Mutating a minibinder against a DUF4258 domain protein

The target was a bacterial DUF4258 domain-containing protein.

Target sequence: MAFNHVQKDDALEFIQRCVKERKVFWTYHVNMRIKERSIPRQMIMDSAADLEIIEQYPEDKYFPSFLVCSRYMGTVFHALFAVDMDNDNVRIVTAYYPDLKIWNDDLKTRRKS

Starting binder sequence: QEYNGEPGGYTYEQLLIDYRLYKDVVEYSEGSNKDLYETAKKNLDELIDVLLKAYRKKFGKEKATKEEFIEFLEKNQ

Predicted starting complex, target first:
Amino acid sequence: MAFNHVQKDDALEFIQRCVKERKVFWTYHVNMRIKERSIPRQMIMDSAADLEIIEQYPEDKYFPSFLVCSRYMGTVFHALFAVDMDNDNVRIVTAYYPDLKIWNDDLKTRRKS
Amino acid sequence: QEYNGEPGGYTYEQLLIDYRLYKDVVEYSEGSNKDLYETAKKNLDELIDVLLKAYRKKFGKEKATKEEFIEFLEKNQ
Repeated sequence: MAFNHVQKDDALEFIQRCVKERKVFWTYHVNMRIKERSIPRQMIMDSAADLEIIEQYPEDKYFPSFLVCSRYMGTVFHALFAVDMDNDNVRIVTAYYPDLKIWNDDLKTRRKS
Repeated sequence: QEYNGEPGGYTYEQLLIDYRLYKDVVEYSEGSNKDLYETAKKNLDELIDVLLKAYRKKFGKEKATKEEFIEFLEKNQ
């Protein structure tokens, strides 16, 4: 198996475990922008059971990345996780509420533009 | 070793890791994921300003310009 080719189901299980075990690094930008985007840290930390990978970018040079869709208190959000299996952690690259101009009504697939 | 989640607790080295991560995101999202690309580019540009500030303080380079710093980063990847 190529180093940067993590299977989707394995990646999801890894992300969920890291979130549950609090092995999460908040990148500078996410940490600074949480208030601006109204996405509390607790929303991500409490969402481990409700994550679904909707896009994947396994070919990056440093960490394969996976876009997840999840729900917190009735609100759908997206977060991009960079996975560091060698050091047993994940990094949150960005998080946002999906825009219906970009995403279909399911908030999981992109609209054709 | 891990980010503590507190604002202002980032070292130059931690910010440099984030810079490399966002740069990688920019590269793989270009042409395939426009909204992620635009967000990552914006975040990368803002991170460069913060990283430059940390660079100036850590290495005593108070007069280093953003252009000079970007050139330094590109040569030391």

All structures and binding effects described here were computed, and none was measured.

The first variant was Y3K + Y10I + L15Q + L36M. Binder loop residue Y3 grazed target W26, while Y10 hydrogen-bonded to the W26 backbone and lay against target T27, Y28 and N31. In the binder's helices, L15 touched target Y28 and L36 touched target Y57. The variant scored below the parent sequence and was dropped. It could not be placed reliably on the target, though weakening two hydrophobic contacts with target Y28 may have contributed.

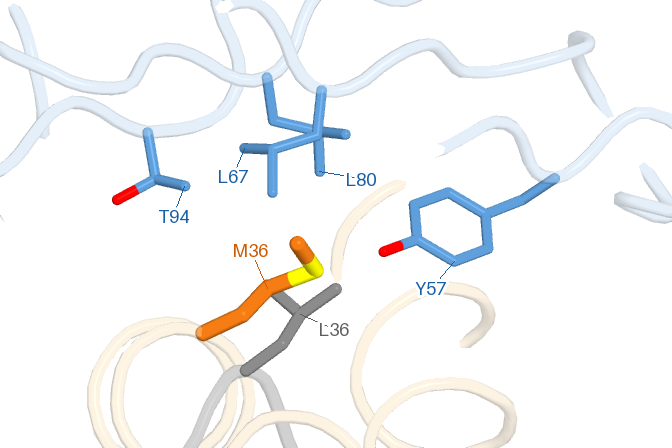
L36M beside target Y57, L67, L80 and T94, with the old side chain gray, the new one orange and target residues blue. Only one of the repeated predictions is pictured each time, with dashes for its possible hydrogen bonds; the discussion ignores those that don't recur across predictions.

Next came D24Y + Y28M + N33S. In the binder's first helix, D24 hydrogen-bonded to the backbone of target K61 and Y62 but sat near the like-charged D60. Binder Y28 touched target Y57 and D60 and hydrogen-bonded to S65, and loop residue N33 bonded to target Y57 and R110. The set was predicted to be tolerated, with no gain, and the parent sequence stayed. The new tyrosine and methionine both rested on target Y57, so relief from charge repulsion may have offset the lost hydrogen bonds.

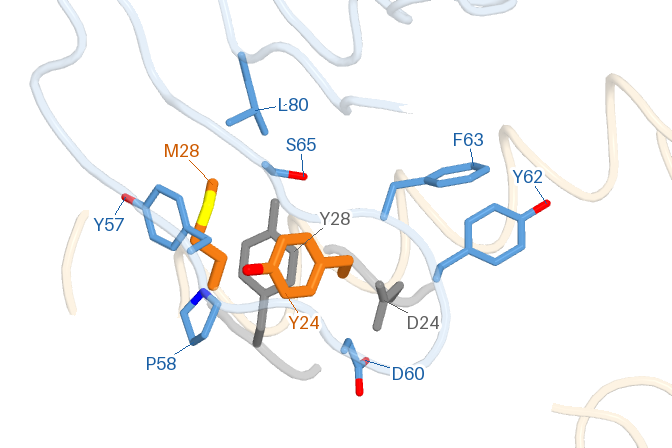
D24Y and Y28M near target Y57, D60, Y62 and S65.

Y10M + E38Q changed the binder tyrosine lying along target W26 to N31, plus a second-helix glutamate with no lasting target contact. It scored level with the parent sequence and was not kept. Methionine retained only the contact with target Y28, suggesting that the tyrosine's hydrogen bond was dispensable.

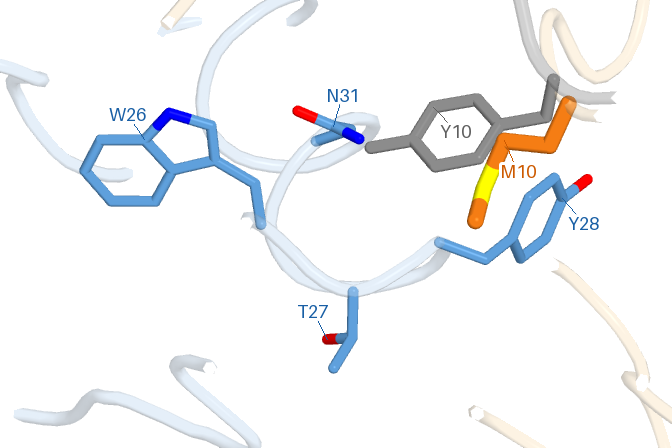
Y10M beside target W26, T27, Y28 and N31.

Y37F removed a hydroxyl from a second-helix residue that did not engage the target. This was predicted to be tolerated but no improvement, so it was set aside. Phenylalanine also stayed clear of the interface, and the loss of a hydrogen bond between binder Y28 and target S65 had no evident cost.

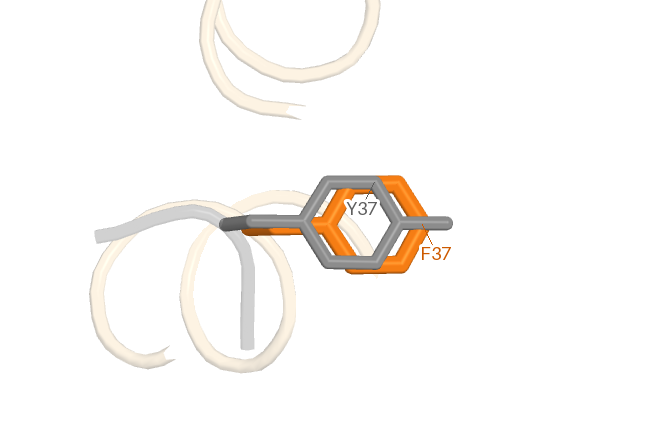
Y37F, with no target residue near enough to show.

In E2M + Y10V + L15I + E46Q, binder E2 had no regular partner, Y10 and L15 both touched target Y28, and second-helix E46 hydrogen-bonded to target H29. The variant was expected to be a weaker binder and was discarded. No dependable complex emerged. Valine and isoleucine branch close to the backbone and may have fitted poorly around target Y28, but neither was tested alone.

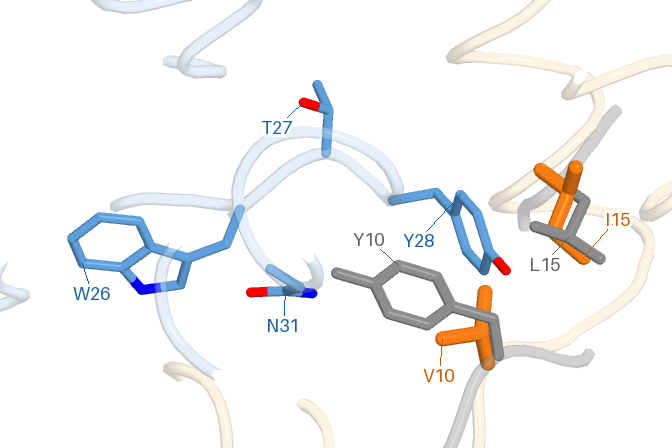
Y10V and L15I near target W26, T27, Y28 and N31.

Y3F + E6R + L15R altered the binder's light contact with target W26, a loop glutamate without a partner, and the leucine against target Y28. The combination was predicted to be damaging, and the parent sequence stood. Its placement was again uncertain. All three variants replacing L15 had lost ground, hinting that leucine mattered there, although each carried other mutations.

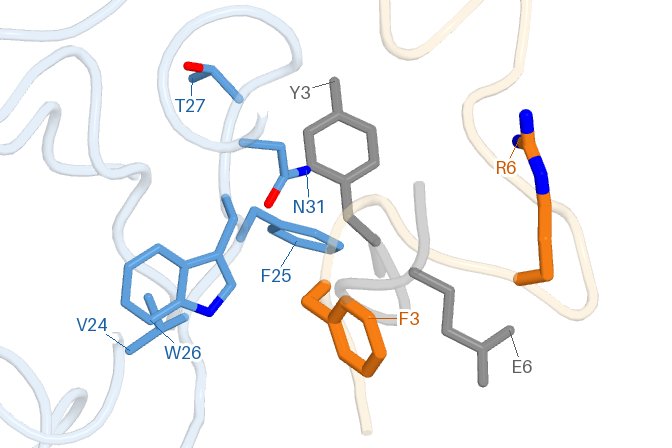
Y3F and E6R near target V24, F25, W26, T27 and N31.

Q14E + D18N + D24E + E38Q followed. Binder Q14 and E38 had no consistent contacts, first-helix D18 touched target T27 and hydrogen-bonded to the target Y28 backbone, and D24 sat by target D60, K61 and Y62. This variant scored far above the parent sequence and replaced it. N18 kept the aspartate's contacts without its charge, and the longer E24 lay along target D60 to Y62, still near a like charge. E14 and Q38 made no steady interactions. These modest changes do not explain so large a gain, and no single mutation can be credited.

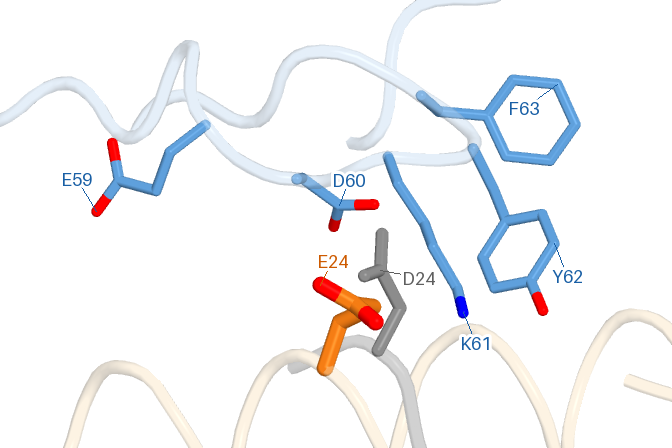
D24E beside target D60, K61 and Y62.

E6D + N18P + L47E changed the free loop glutamate, the asparagine bonded to the target Y28 backbone, and a second-helix leucine resting on that same tyrosine. A much weaker binder was expected, and the mutations were dropped. The model settled on no clear arrangement. Proline cannot make that side-chain hydrogen bond and disrupts helices, while glutamate puts a charge into a hydrophobic contact, so either could have been responsible.

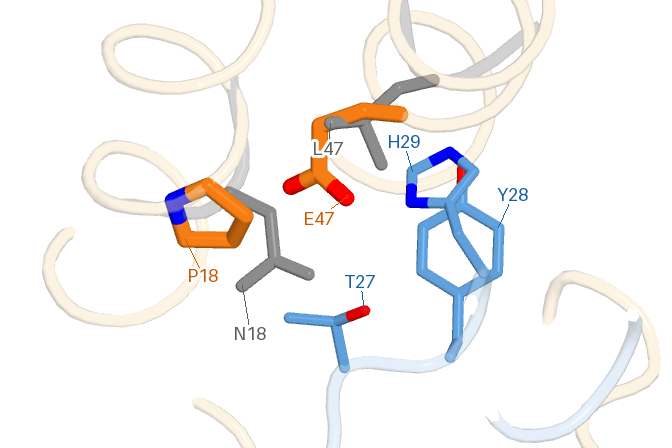
L47E and N18P near target T27, Y28 and H29.

With Y28R + A40T + E46K, the binder residues involved were a tyrosine against target Y57 and D60, a second-helix alanine with no stable contact, and the glutamate bonded to target H29. The trio was predicted to be advantageous and became the parent sequence. R28 kept the tyrosine's contacts and added a salt bridge to target D60 and a hydrogen bond to S65. T40 bonded to target T94, and K46 leaned on target H29. Arginine plausibly suited this spot because its long stem can lie on an aromatic ring while its tip meets an acid, though the other mutations may have helped.

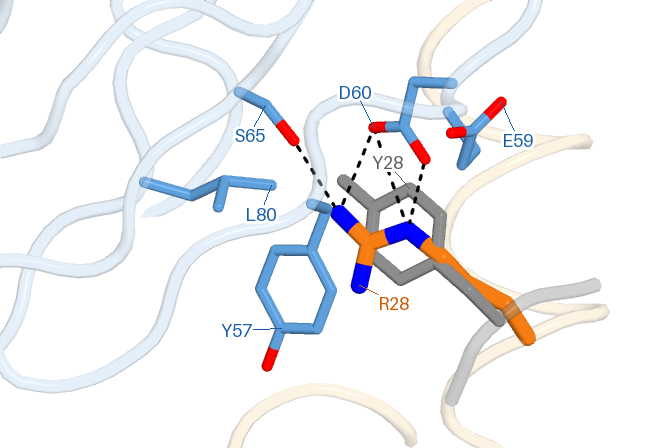
Y28R among target Y57, E59, D60 and S65.

The next variant was E24R + T39S + L47I. Binder E24 lay against target D60 and K61, second-helix T39 touched target T94, and L47 touched target Y28 and H29. It scored below the parent sequence, which was retained. R24 did form a salt bridge with target D60, and S39 bonded to T94, but I47 lost contact with the target and binder T40 lost its bond to T94. Those losses may have outweighed the more favorable charge pairing.

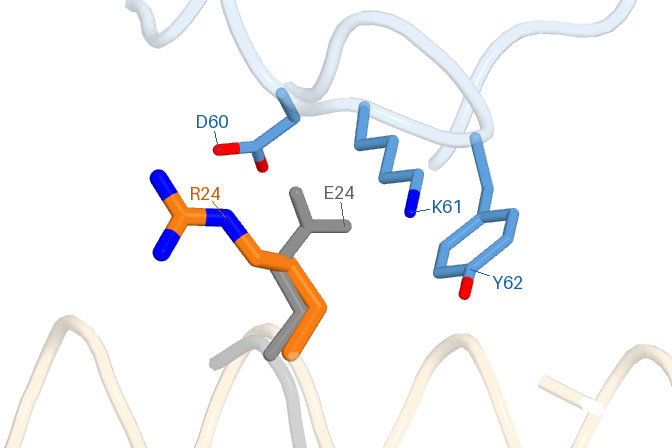
E24R beside target D60, K61 and Y62.

E24D + V25T + R28Y + S32A restored two starting residues and changed two others. Binder E24 and R28 both met target D60, V25 touched target L80, and the backbone of loop residue S32 bonded to target R110. The set was predicted to be severely damaging and was rejected. There was no trustworthy complex to inspect, but removing the salt bridge and putting a polar group against target L80 were plausible costs.

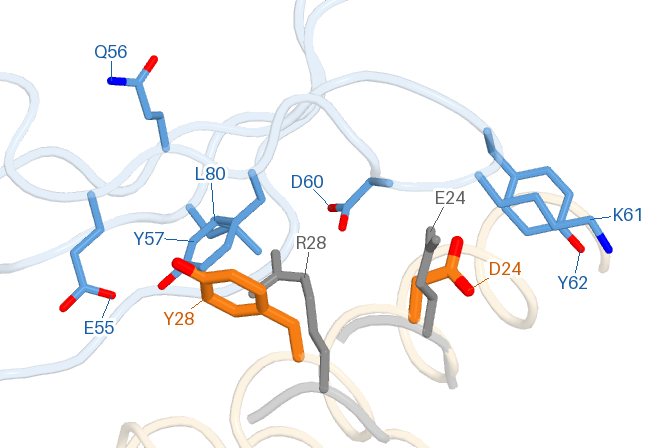
R28Y and E24D overlaid on the parent sequence's pose, near target Y57, D60, K61 and Y62.

In G5L + Y22L, the backbone of binder loop residue G5 had bonded to target N31. First-helix Y22 had hydrogen-bonded to target T27 and the H29 backbone and touched V93. The pair was expected to give a stronger binder and was carried forward. L5 settled against target W26, and L22 kept only a contact with H29. The binder's N-terminus also engaged, with E2 touching target R22 and Y3 pairing backbone to backbone with W26. Leucine on tryptophan may have anchored this segment, although the two mutations were not separated.

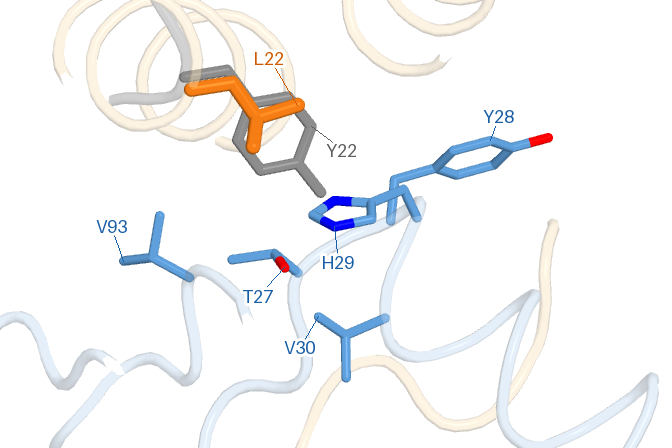
Y22L near target T27, Y28, H29 and V93.

Y10M was then tried alone, at a point when binder Y10 touched target T27 and Y28 and hydrogen-bonded to N31 and the W26 backbone. It scored above the parent sequence and was adopted. Methionine made no persistent target contact, while binder R20 gained a hydrogen bond to target Y62. The same mutation alongside E38Q had been neutral earlier. Perhaps removing the ring helped only once the N-terminus had moved in beside target W26, but the contacts do not establish this.

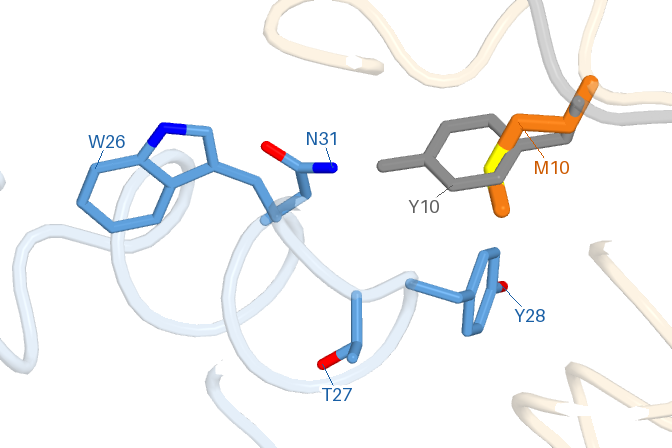
Y10M near target W26, T27, Y28 and N31.

T39I replaced a second-helix threonine that by then only brushed target H29. The mutation was predicted to be tolerated, with no advantage, and was not kept. Isoleucine reached target H29 and R33, so extra contact with these polar residues apparently added little.

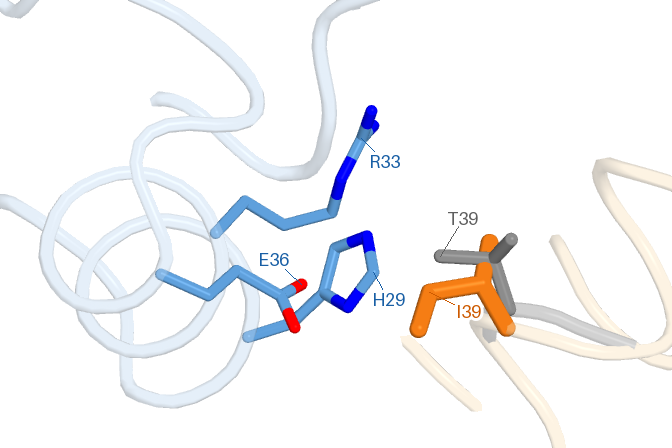
T39I beside target H29, R33 and E36.

E2V + Y3W + S32V + N43T came next. Binder E2 formed salt bridges with target R22 and R41 and paired with the R22 backbone, while Y3 paired with the backbone of target V24 and W26 and touched F25. Binder S32 skimmed target I102, and second-helix N43 bonded to target H29 and touched M32. The variant was expected to be a weaker binder and was dropped. T43 preserved the H29 bond and V32 remained peripheral, but V2 and W3 lost the salt bridges and backbone pairing. Loosening the N-terminus was the likeliest cause.

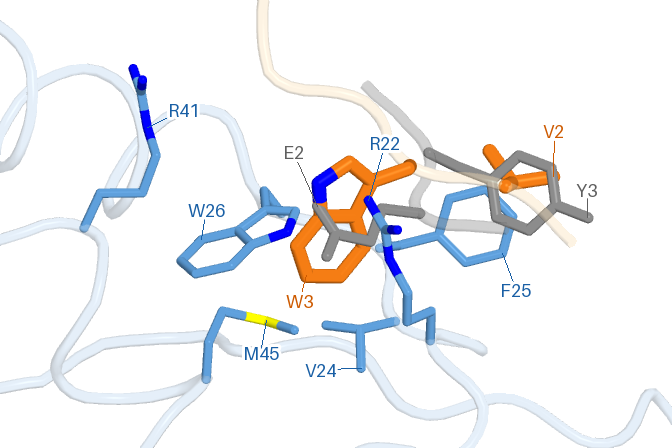
E2V and Y3W near target R22, V24, F25, W26 and R41.

Y3F + I17F + R20K changed the binder tyrosine on target F25 and two first-helix residues, I17 against target R91 and R20 bonded to target Y62. It scored far below the parent sequence and was discarded. F3 kept the tyrosine's contacts, whereas K20 lost the hydrogen bond. F17 spread across target Y62, F63 and R91, while binder E14 lost its hold on target F25 and its salt bridge to R91, and binder L21 left target A82. The bulky ring may have displaced its neighbors, though it was not tested alone.

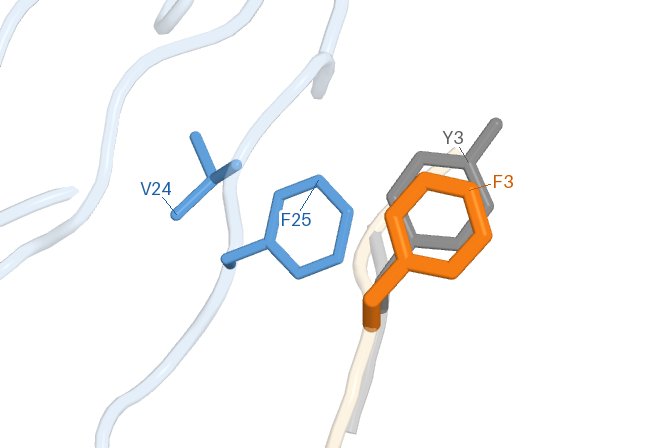
Y3F beside target V24 and F25.

The best design overall was the one obtained by adding Y10M alone. It carried G5L + Y10M + Q14E + D18N + Y22L + D24E + Y28R + E38Q + A40T + E46K and was expected to be a much stronger binder than the starting design, with a confidently modelled interface.

Final binder sequence: QEYNLEPGGMTYEELLINYRLLKEVVERSEGSNKDLYQTTKKNLDKLIDVLLKAYRKKFGKEKATKEEFIEFLEKNQ

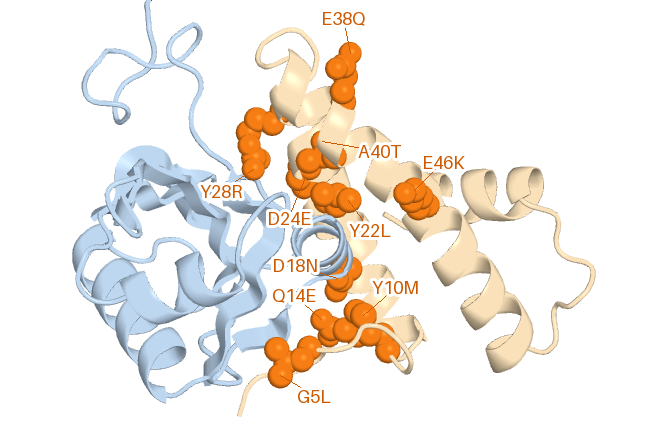
The final complex, with the target pale blue, the binder pale orange and side chains differing from the start as orange spheres.

For this target, the predictions favored a binder whose N-terminus pairs with the backbone of target R22, V24 and W26, with an acid at binder position 2 for target R22 and R41, an aromatic at 3 for F25 and a leucine at 5 for W26. Along the first helix, they favored an acid at 14 for target R91, a compact hydrophobe at 17, asparagine at 18 for the target Y28 backbone, arginine at 20 for Y62, leucine at 21 for A82 and V93, and arginine at 28 for Y57 and D60. The second helix contributed a hydrogen-bonding residue at 43 for target H29 and hydrophobic L47 and V50 for target Y28.

The predictions argued against replacing binder L15 or L47, putting proline at 18, enlarging 17 or removing the charge at 2, although all of that evidence came from combined mutations. Extra contacts were not enough in themselves, since a salt bridge at 24 came in a variant predicted to be weaker, and the best design gave up tyrosine hydrogen bonds at both 10 and 22.